A binder for the DUF4232 domain-containing protein of Pseudonocardiaceae faces a surface of mixed chemistry. Across its strands and loops, arginines and aspartates lie among small nonpolar side chains and exposed backbone. Covering such a site strips water from polar groups, a cost that packing and new polar partners must repay.

The target sequence is: MKLRHLFLLGIGTLAAGCSAAPAPTPQPTTTTAERPHGPLISLGRTDAAMGLRALPIHLANCGNAPLTVTGYPALRVLDEDRKPIDVTVAEGADSVAQVPSLQHSPTTFTLAPGQQARAAVVWRNTVTDATVEATSGTYFDIAPAKDQPWQTRKADGPIDLGNTGKVGVSPWTPDAEPATCQQPAQDGA

The starting design, a helical minibinder of 86 residues, is: GVIEYIKLLIKKIKENFGDDEKIKEILYKDFEKVLEMIPNKAHKKAFKWHLKNAKKWYKVVKDDPERMINHKEELILILENALAAQ

A model of the two together, with the target as the first chain:
Amino acid sequence: MKLRHLFLLGIGTLAAGCSAAPAPTPQPTTTTAERPHGPLISLGRTDAAMGLRALPIHLANCGNAPLTVTGYPALRVLDEDRKPIDVTVAEGADSVAQVPSLQHSPTTFTLAPGQQARAAVVWRNTVTDATVEATSGTYFDIAPAKDQPWQTRKADGPIDLGNTGKVGVSPWTPDAEPATCQQPAQDGA
Amino acid sequence: GVIEYIKLLIKKIKENFGDDEKIKEILYKDFEKVLEMIPNKAHKKAFKWHLKNAKKWYKVVKDDPERMINHKEELILILENALAAQ
């Protein structure tokens, strides 16, 4: 004789769309700025030579779990009002210039907490046709991959695209230098 | 002509780099006169874009001594590109 108890479960009605529900962020409102908890994008200084610009991009794992990194940074250029500029973003720096240190194939790898990856964005300061309007950007939106949230970062100098209408971005690669997990002073502070 | 004047001003930038007051006079005063001398509207607009860009890069350089050393030739190249657009 085997007796099995059936457990009757009440059905919760929490499928309702929260109308004016105060779904406040679980953010404690202390005066202390929160430390970064996940992927943190930062920019280096623009290196400039012979009309070519190269700006280092770092992706730090500031979380407590392994971070999978693959492919290229997602990137777009913004003007001084943070509006996107119509610019072609090419995967690979070779579309703009042959830069040997940036000639990597895209790979997939893991960053342990405290590790970082590097990439670069490159462009030329060129006006090839005086009748075509030249453009300059001020900010980059950058994400670890296309489906991830933008992190807005101000470049250290003008993103002086001229009228070329494109930038190139190198693939992510592991960086031997340890991550710096501080909020960016220019944008996040 | 205007081409020769632009070349002279670029030479003055090279010779006076490190003298903030001289560089500002050349960028903000002398090169503004160049804009008035350019008759072609599209060529004037192209030059104006480069001049604005040069001024922005100079502000970056002058505020950071390490970058002043590293970016001197870039300022000159921006101005040479402005000349080449003529």

All structures here are predicted, and every outcome is computed from them rather than measured. Each mutant is made from the best design so far, called the parent, and compared with it.

## Mutant 1: W49L

W49L is likely an improvement. On the binder's third helix, Trp49 lies against the target's Val127, Ala134, Thr135, Asp160 and Gly162 and hydrogen-bonds to its Ser136. Leucine keeps only the Ala134 contact. Meanwhile the binder's Asn53 moves its hydrogen bond from target Asp160 to Ser136, and the binder's Lys52 gains a salt bridge to target Glu80. Reduced packing does not explain a gain, but removing the indole may let neighboring residues settle better. W49L is carried forward.

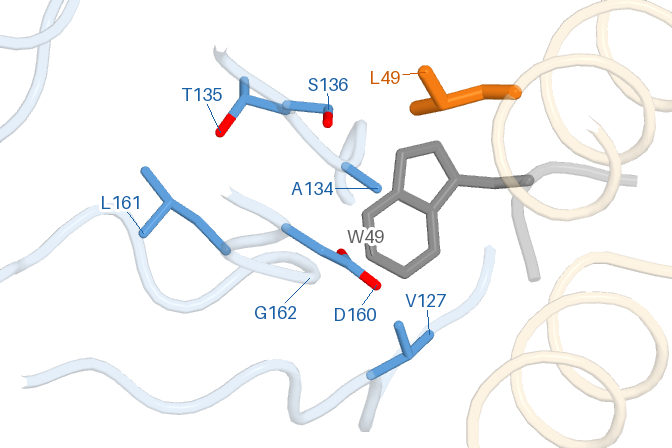
W49L beside target Val127, Ala134 and Ser136, with the old side chain gray, the new one orange and target residues blue. The close-ups each come from a single predicted structure, whose polar contacts are dashed; the text follows the consensus of the predictions, so the two can differ.

## Mutant 2: V60Y

V60Y raises a flag for a large predicted loss of affinity. Val60, on helix 3, only grazes the target's Asp156 and Gly157, and with tyrosine there the binder cannot be placed reliably. The ring may need more room than this position offers.

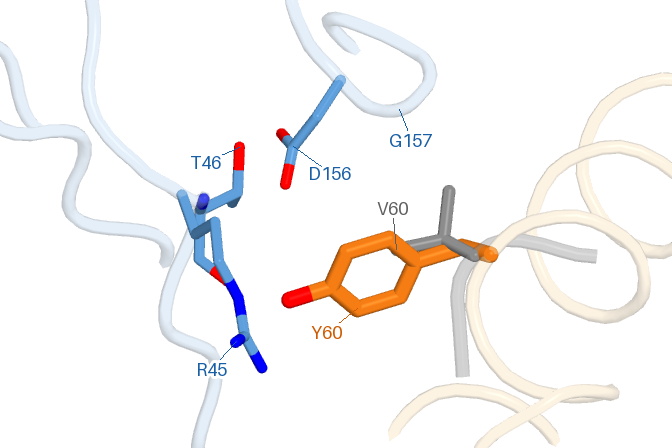
V60Y laid onto the parent's pose, near target Asp156 and Gly157.

## Mutant 3: E74V

E74V is predicted to leave the binder less able to bind. From helix 4, Glu74 forms a salt bridge with the target's Arg53 and hydrogen-bonds to the backbone of its Met50 and Gly51. Valine can do neither and scarcely reaches the surface, which probably accounts for the loss.

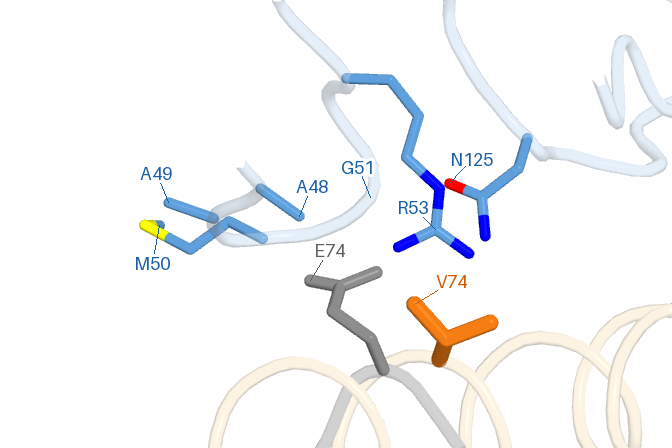
E74V with target Met50, Gly51 and Arg53.

## Mutant 4: W57V

Were the binder to take on W57V, the expected result would be a severe loss of binding. Trp57, on helix 3, rests against the target's Thr46 and Ala48, whereas the mutant has no dependable bound arrangement. A short, branched side chain presumably cannot replace the broad face of an indole.

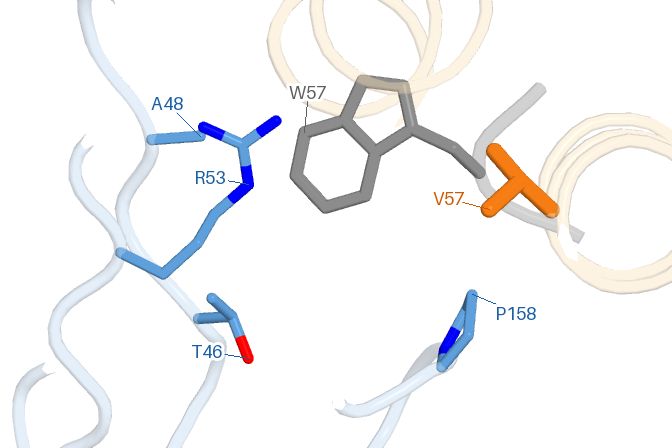
W57V with target Thr46, Ala48, Arg53 and Pro158.

## Mutant 5: E74K and I78E

E74K with I78E is likely a major setback. Both edits lie on helix 4. Lysine puts a positive charge where Glu74 pairs with target Arg53, while glutamate puts a negative one where Ile78 brushes target Asp160. No trustworthy complex emerges. Either repulsion could contribute, and this mutant cannot separate them.

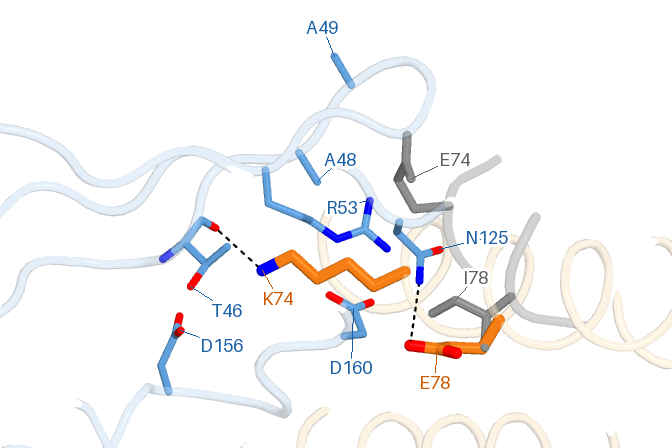
E74K and I78E with target Arg53, Asn125 and Asp160.

## Mutant 6: L49V and L77A

L49V with L77A is flagged for a steep drop in predicted affinity. In the parent, Leu49 contacts target Ala134, and Leu77 on helix 4 skims target Met50, Gly51 and Asn125. Shortening both leaves the binder's placement uncertain. Lost nonpolar reach or valine's weaker preference for helices may matter, but neither edit can be singled out.

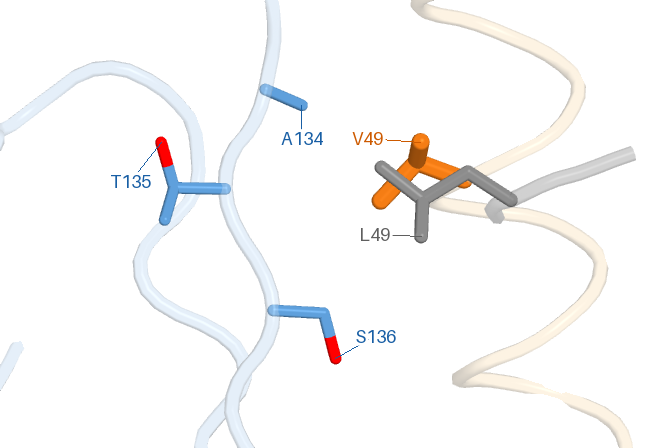
L49V with target Ala134, Thr135 and Ser136.

## Mutant 7: N53S and R67Y

N53S with R67Y is expected to leave the binder far less able to bind. Asn53, on helix 3, hydrogen-bonds to target Ser136 and lies against target Pro158 and Asp160. Arg67, on helix 4, forms a salt bridge with target Asp156 and a hydrogen bond to the backbone of target Thr46. The mutant yields no convincing complex, perhaps because serine is too short, tyrosine is uncharged, or both.

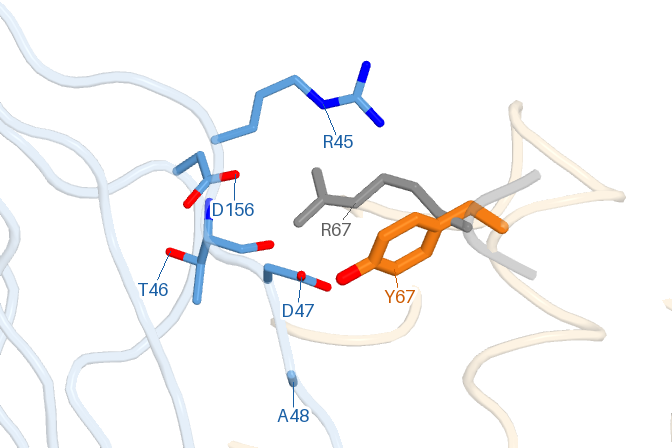
R67Y laid onto the parent's pose, near target Arg45, Thr46 and Asp156.

## Mutant 8: W57M

Were the binder to adopt W57M, predicted binding would fall sharply. Methionine is longer and more flexible than valine, yet it too gives no reliable complex when it replaces the indole against target Thr46 and Ala48. Hydrophobicity alone seems insufficient here.

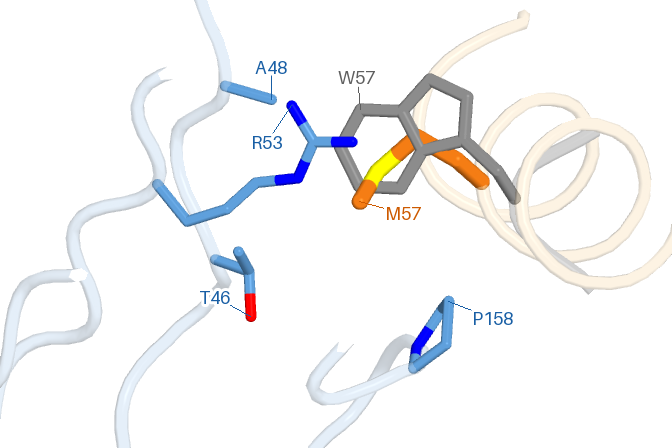
W57M with target Thr46, Ala48, Arg53 and Pro158.

## Mutant 9: R67Y

R67Y alone is likely a major setback. Even with the binder's Asn53 intact, no bound position can be assigned with confidence. Tyrosine would relieve the like-charge contact with target Arg45, but it cannot form the salt bridge to target Asp156, which appears to matter more. This edit suffices to explain the seventh mutant, leaving the effect of N53S unknown.

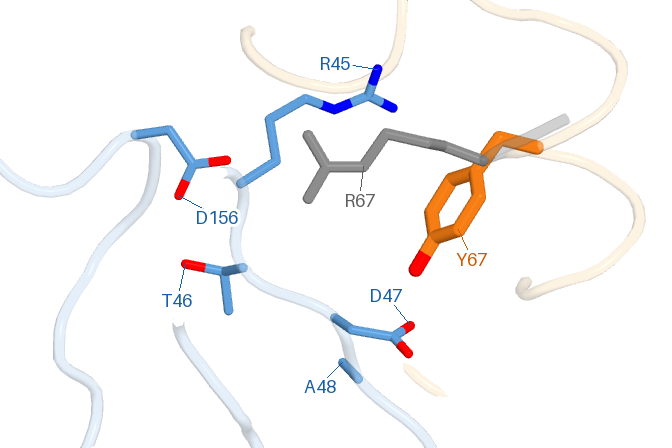
R67Y overlaid on the parent's pose, with target Arg45, Thr46 and Asp156.

## Mutant 10: E74K and A85G

E74K with A85G draws a flag for a large predicted affinity loss. Lysine again faces target Arg53 in place of the binder's Glu74, and the complex is again uncertain. Ala85 has no steady target contact, although glycine could loosen helix 4. Charge reversal is the suspect shared with the fifth mutant, but neither isolates it.

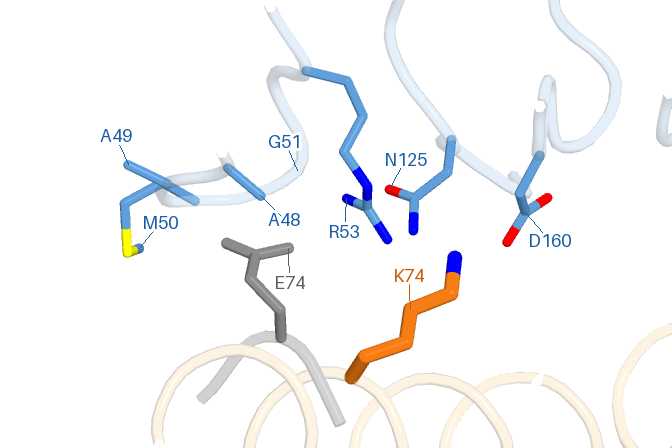
E74K laid onto the parent's pose, near target Met50, Gly51 and Arg53.

## Mutant 11: H43I and E74W

H43I with E74W is predicted to leave the binder better able to bind. On helix 3, His43 has no steady partner, whereas Ile43 meets target Ala130. Trp74 gives up glutamate's salt bridge and backbone hydrogen bonds, but covers target Arg53, Asn125 and Asp160 and hydrogen-bonds to that asparagine. The binder's Trp57 also gains contact with target Arg53 and Asp156. Broad packing may thus substitute for an ion pair, though the credit cannot be divided between the edits. Both are carried forward.

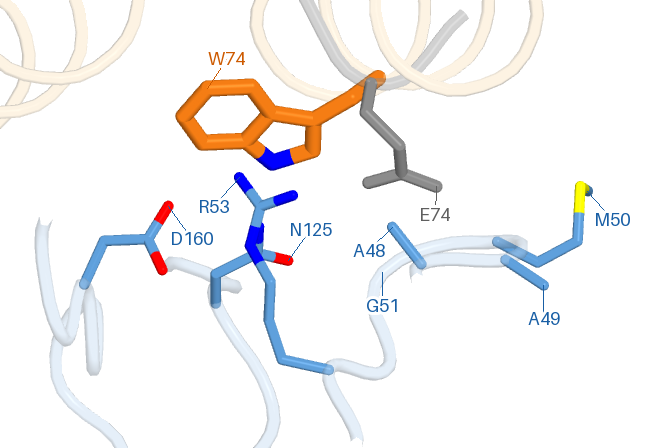
E74W with target Arg53, Asn125 and Asp160.

## Mutant 12: H50N and W57K

Were the binder to take on H50N and W57K, the modelled result would be a heavy loss of binding. His50, on helix 3, touches target Val127. The parent's Trp57 now spans target Thr46, Arg53, Asp156, Gly157 and Pro158, and hydrogen-bonds to the proline's backbone. The mutant has no well-defined placement. Earlier edits at position 57 make the missing indole the likelier cause, without clearing H50N.

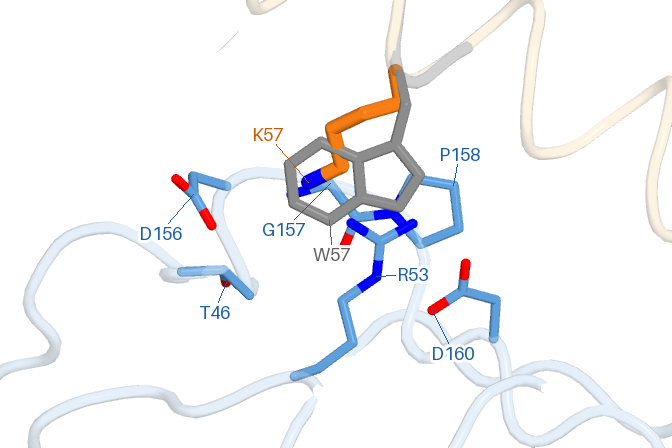
W57K laid onto the parent's pose, near target Thr46, Arg53 and Pro158.

## Mutant 13: L49Y

L49Y is likely a large improvement. The parent's Leu49 simply rests on target Ala134, Thr135 and Ser136. Tyrosine lies against target Val127, Ala134, Thr135 and Gly162, and hydrogen-bonds to the target's Ser136 and the backbone of its Thr135, Leu161 and Gly162. A ring tipped with a hydroxyl, which both donates and accepts hydrogen bonds, seems to satisfy backbone groups that neither leucine nor tryptophan engages.

Elsewhere, the binder's Trp74 and Leu77 gain contact with target Met50, while its Ile43 leaves target Ala130 and its Trp74 loses the hydrogen bond to target Asn125. L49Y is carried forward.

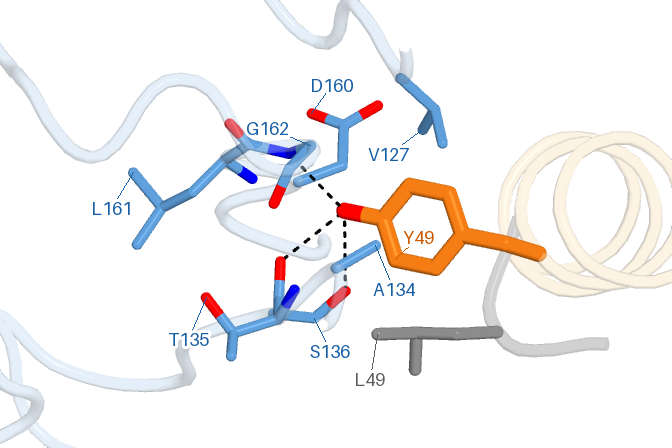
L49Y with target Thr135, Ser136, Leu161 and Gly162.

## Mutant 14: K56F and W57S

K56F with W57S is flagged for a severe loss of computed affinity. Lys56 and Trp57, neighbors on helix 3, both lean on target Pro158, and without them no credible complex is found. Serine offers little of the indole's surface, and a phenyl ring next door apparently fails to compensate. The separate effect of K56F is unknown.

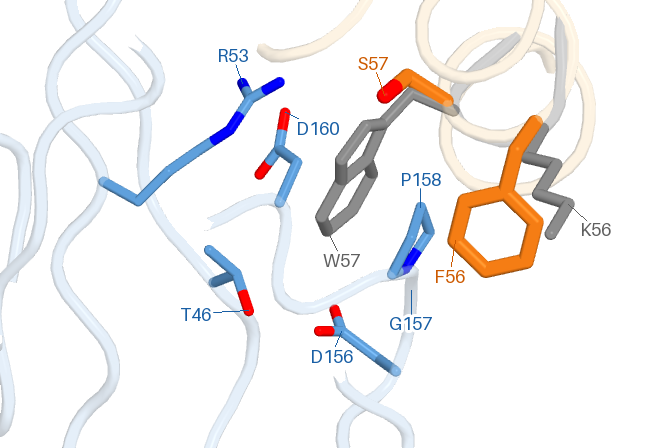
K56F and W57S laid onto the parent's pose, near target Gly157 and Pro158.

## Mutant 15: I69L

I69L is expected to leave the binder about as able to bind as before. Ile69, on helix 4, has no steady target contact. Leucine, of the same size and similar character, touches target Arg4 to no evident benefit. The parent is retained.

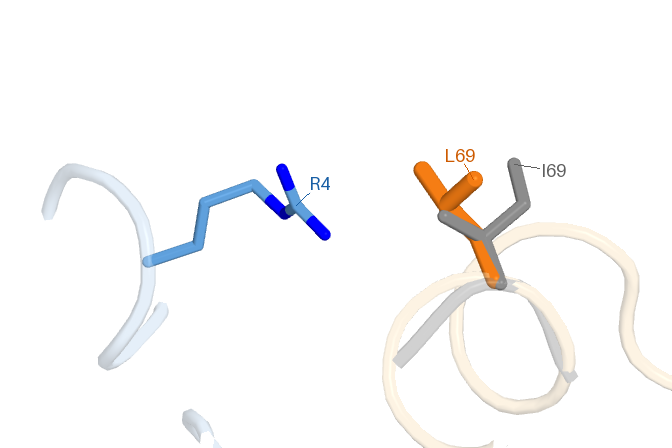
I69L with target Arg4.

## Mutant 16: V60I and I69E

Were the binder to acquire V60I and I69E, predicted binding would weaken. The parent's Val60 now sits against target Asp156, but the larger isoleucine makes only glancing contact, and position 69 has no steady partner before or after. The binder's Trp57 loses its hydrogen bond to target Pro158, and its Trp74 leaves target Met50. Extra bulk at position 60 may nudge the helix away, consistent with V60Y, although the new charge could also contribute.

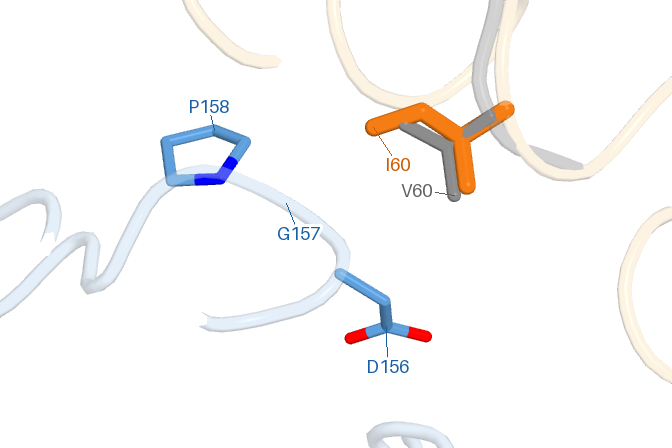
V60I with target Asp156, Gly157 and Pro158.

## Mutant 17: K56D and R67L

K56D with R67L is likely a major setback. Leucine cannot reproduce the bonds from the binder's Arg67 to target Asp156 and Thr46, and aspartate replaces the lysine on target Pro158 with a short acid near an acidic stretch. The binding geometry becomes uncertain. This agrees with R67Y, though both edits may do harm.

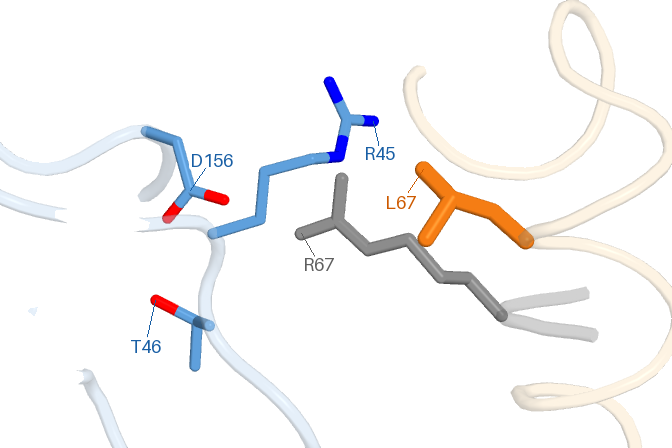
R67L with target Arg45, Thr46 and Asp156.

## Mutant 18: A42L and W74E

A42L with W74E is flagged as making little difference to predicted affinity. On helix 3, Leu42 firms up alanine's faint contact with target Ala130. The binder's Glu74 trades tryptophan's packing on target Met50, Arg53 and Asn125 for the earlier salt bridge and backbone hydrogen bonds. The two chemistries may be comparable here, unless A42L masks a difference. The parent is retained.

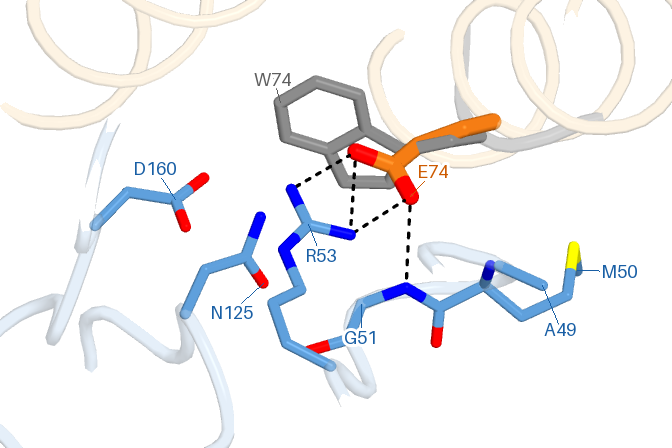
W74E with target Met50, Gly51, Arg53 and Asn125.

## The resulting design

The best design carries H43I, W49Y and E74W relative to the start, and is predicted to bind far better.

Its sequence is: GVIEYIKLLIKKIKENFGDDEKIKEILYKDFEKVLEMIPNKAIKKAFKYHLKNAKKWYKVVKDDPERMINHKEWLILILENALAAQ

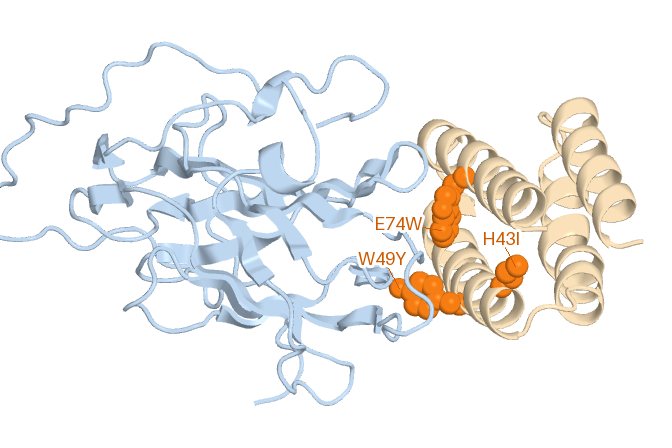
The whole final complex, with the target pale blue, the binder pale orange and side chains that differ from the start as orange spheres.

The predictions favor an interface carried by binder positions 49, 57, 67 and 74, on helices 3 and 4. Position 49 does best with tyrosine, whose hydroxyl can reach the target's backbone. Position 57 calls for tryptophan, spread between target Thr46 and Pro158, and position 67 for arginine, paired with target Asp156. Position 74 accepts either tryptophan to cover target Arg53 or glutamate to pair with it.

They disfavor replacing the binder's Trp57 or Arg67, placing tyrosine at 60, or placing valine at 74. On the weaker evidence of paired edits, they also discourage lysine at 74, isoleucine at 60, and shortening positions 49 and 77 together.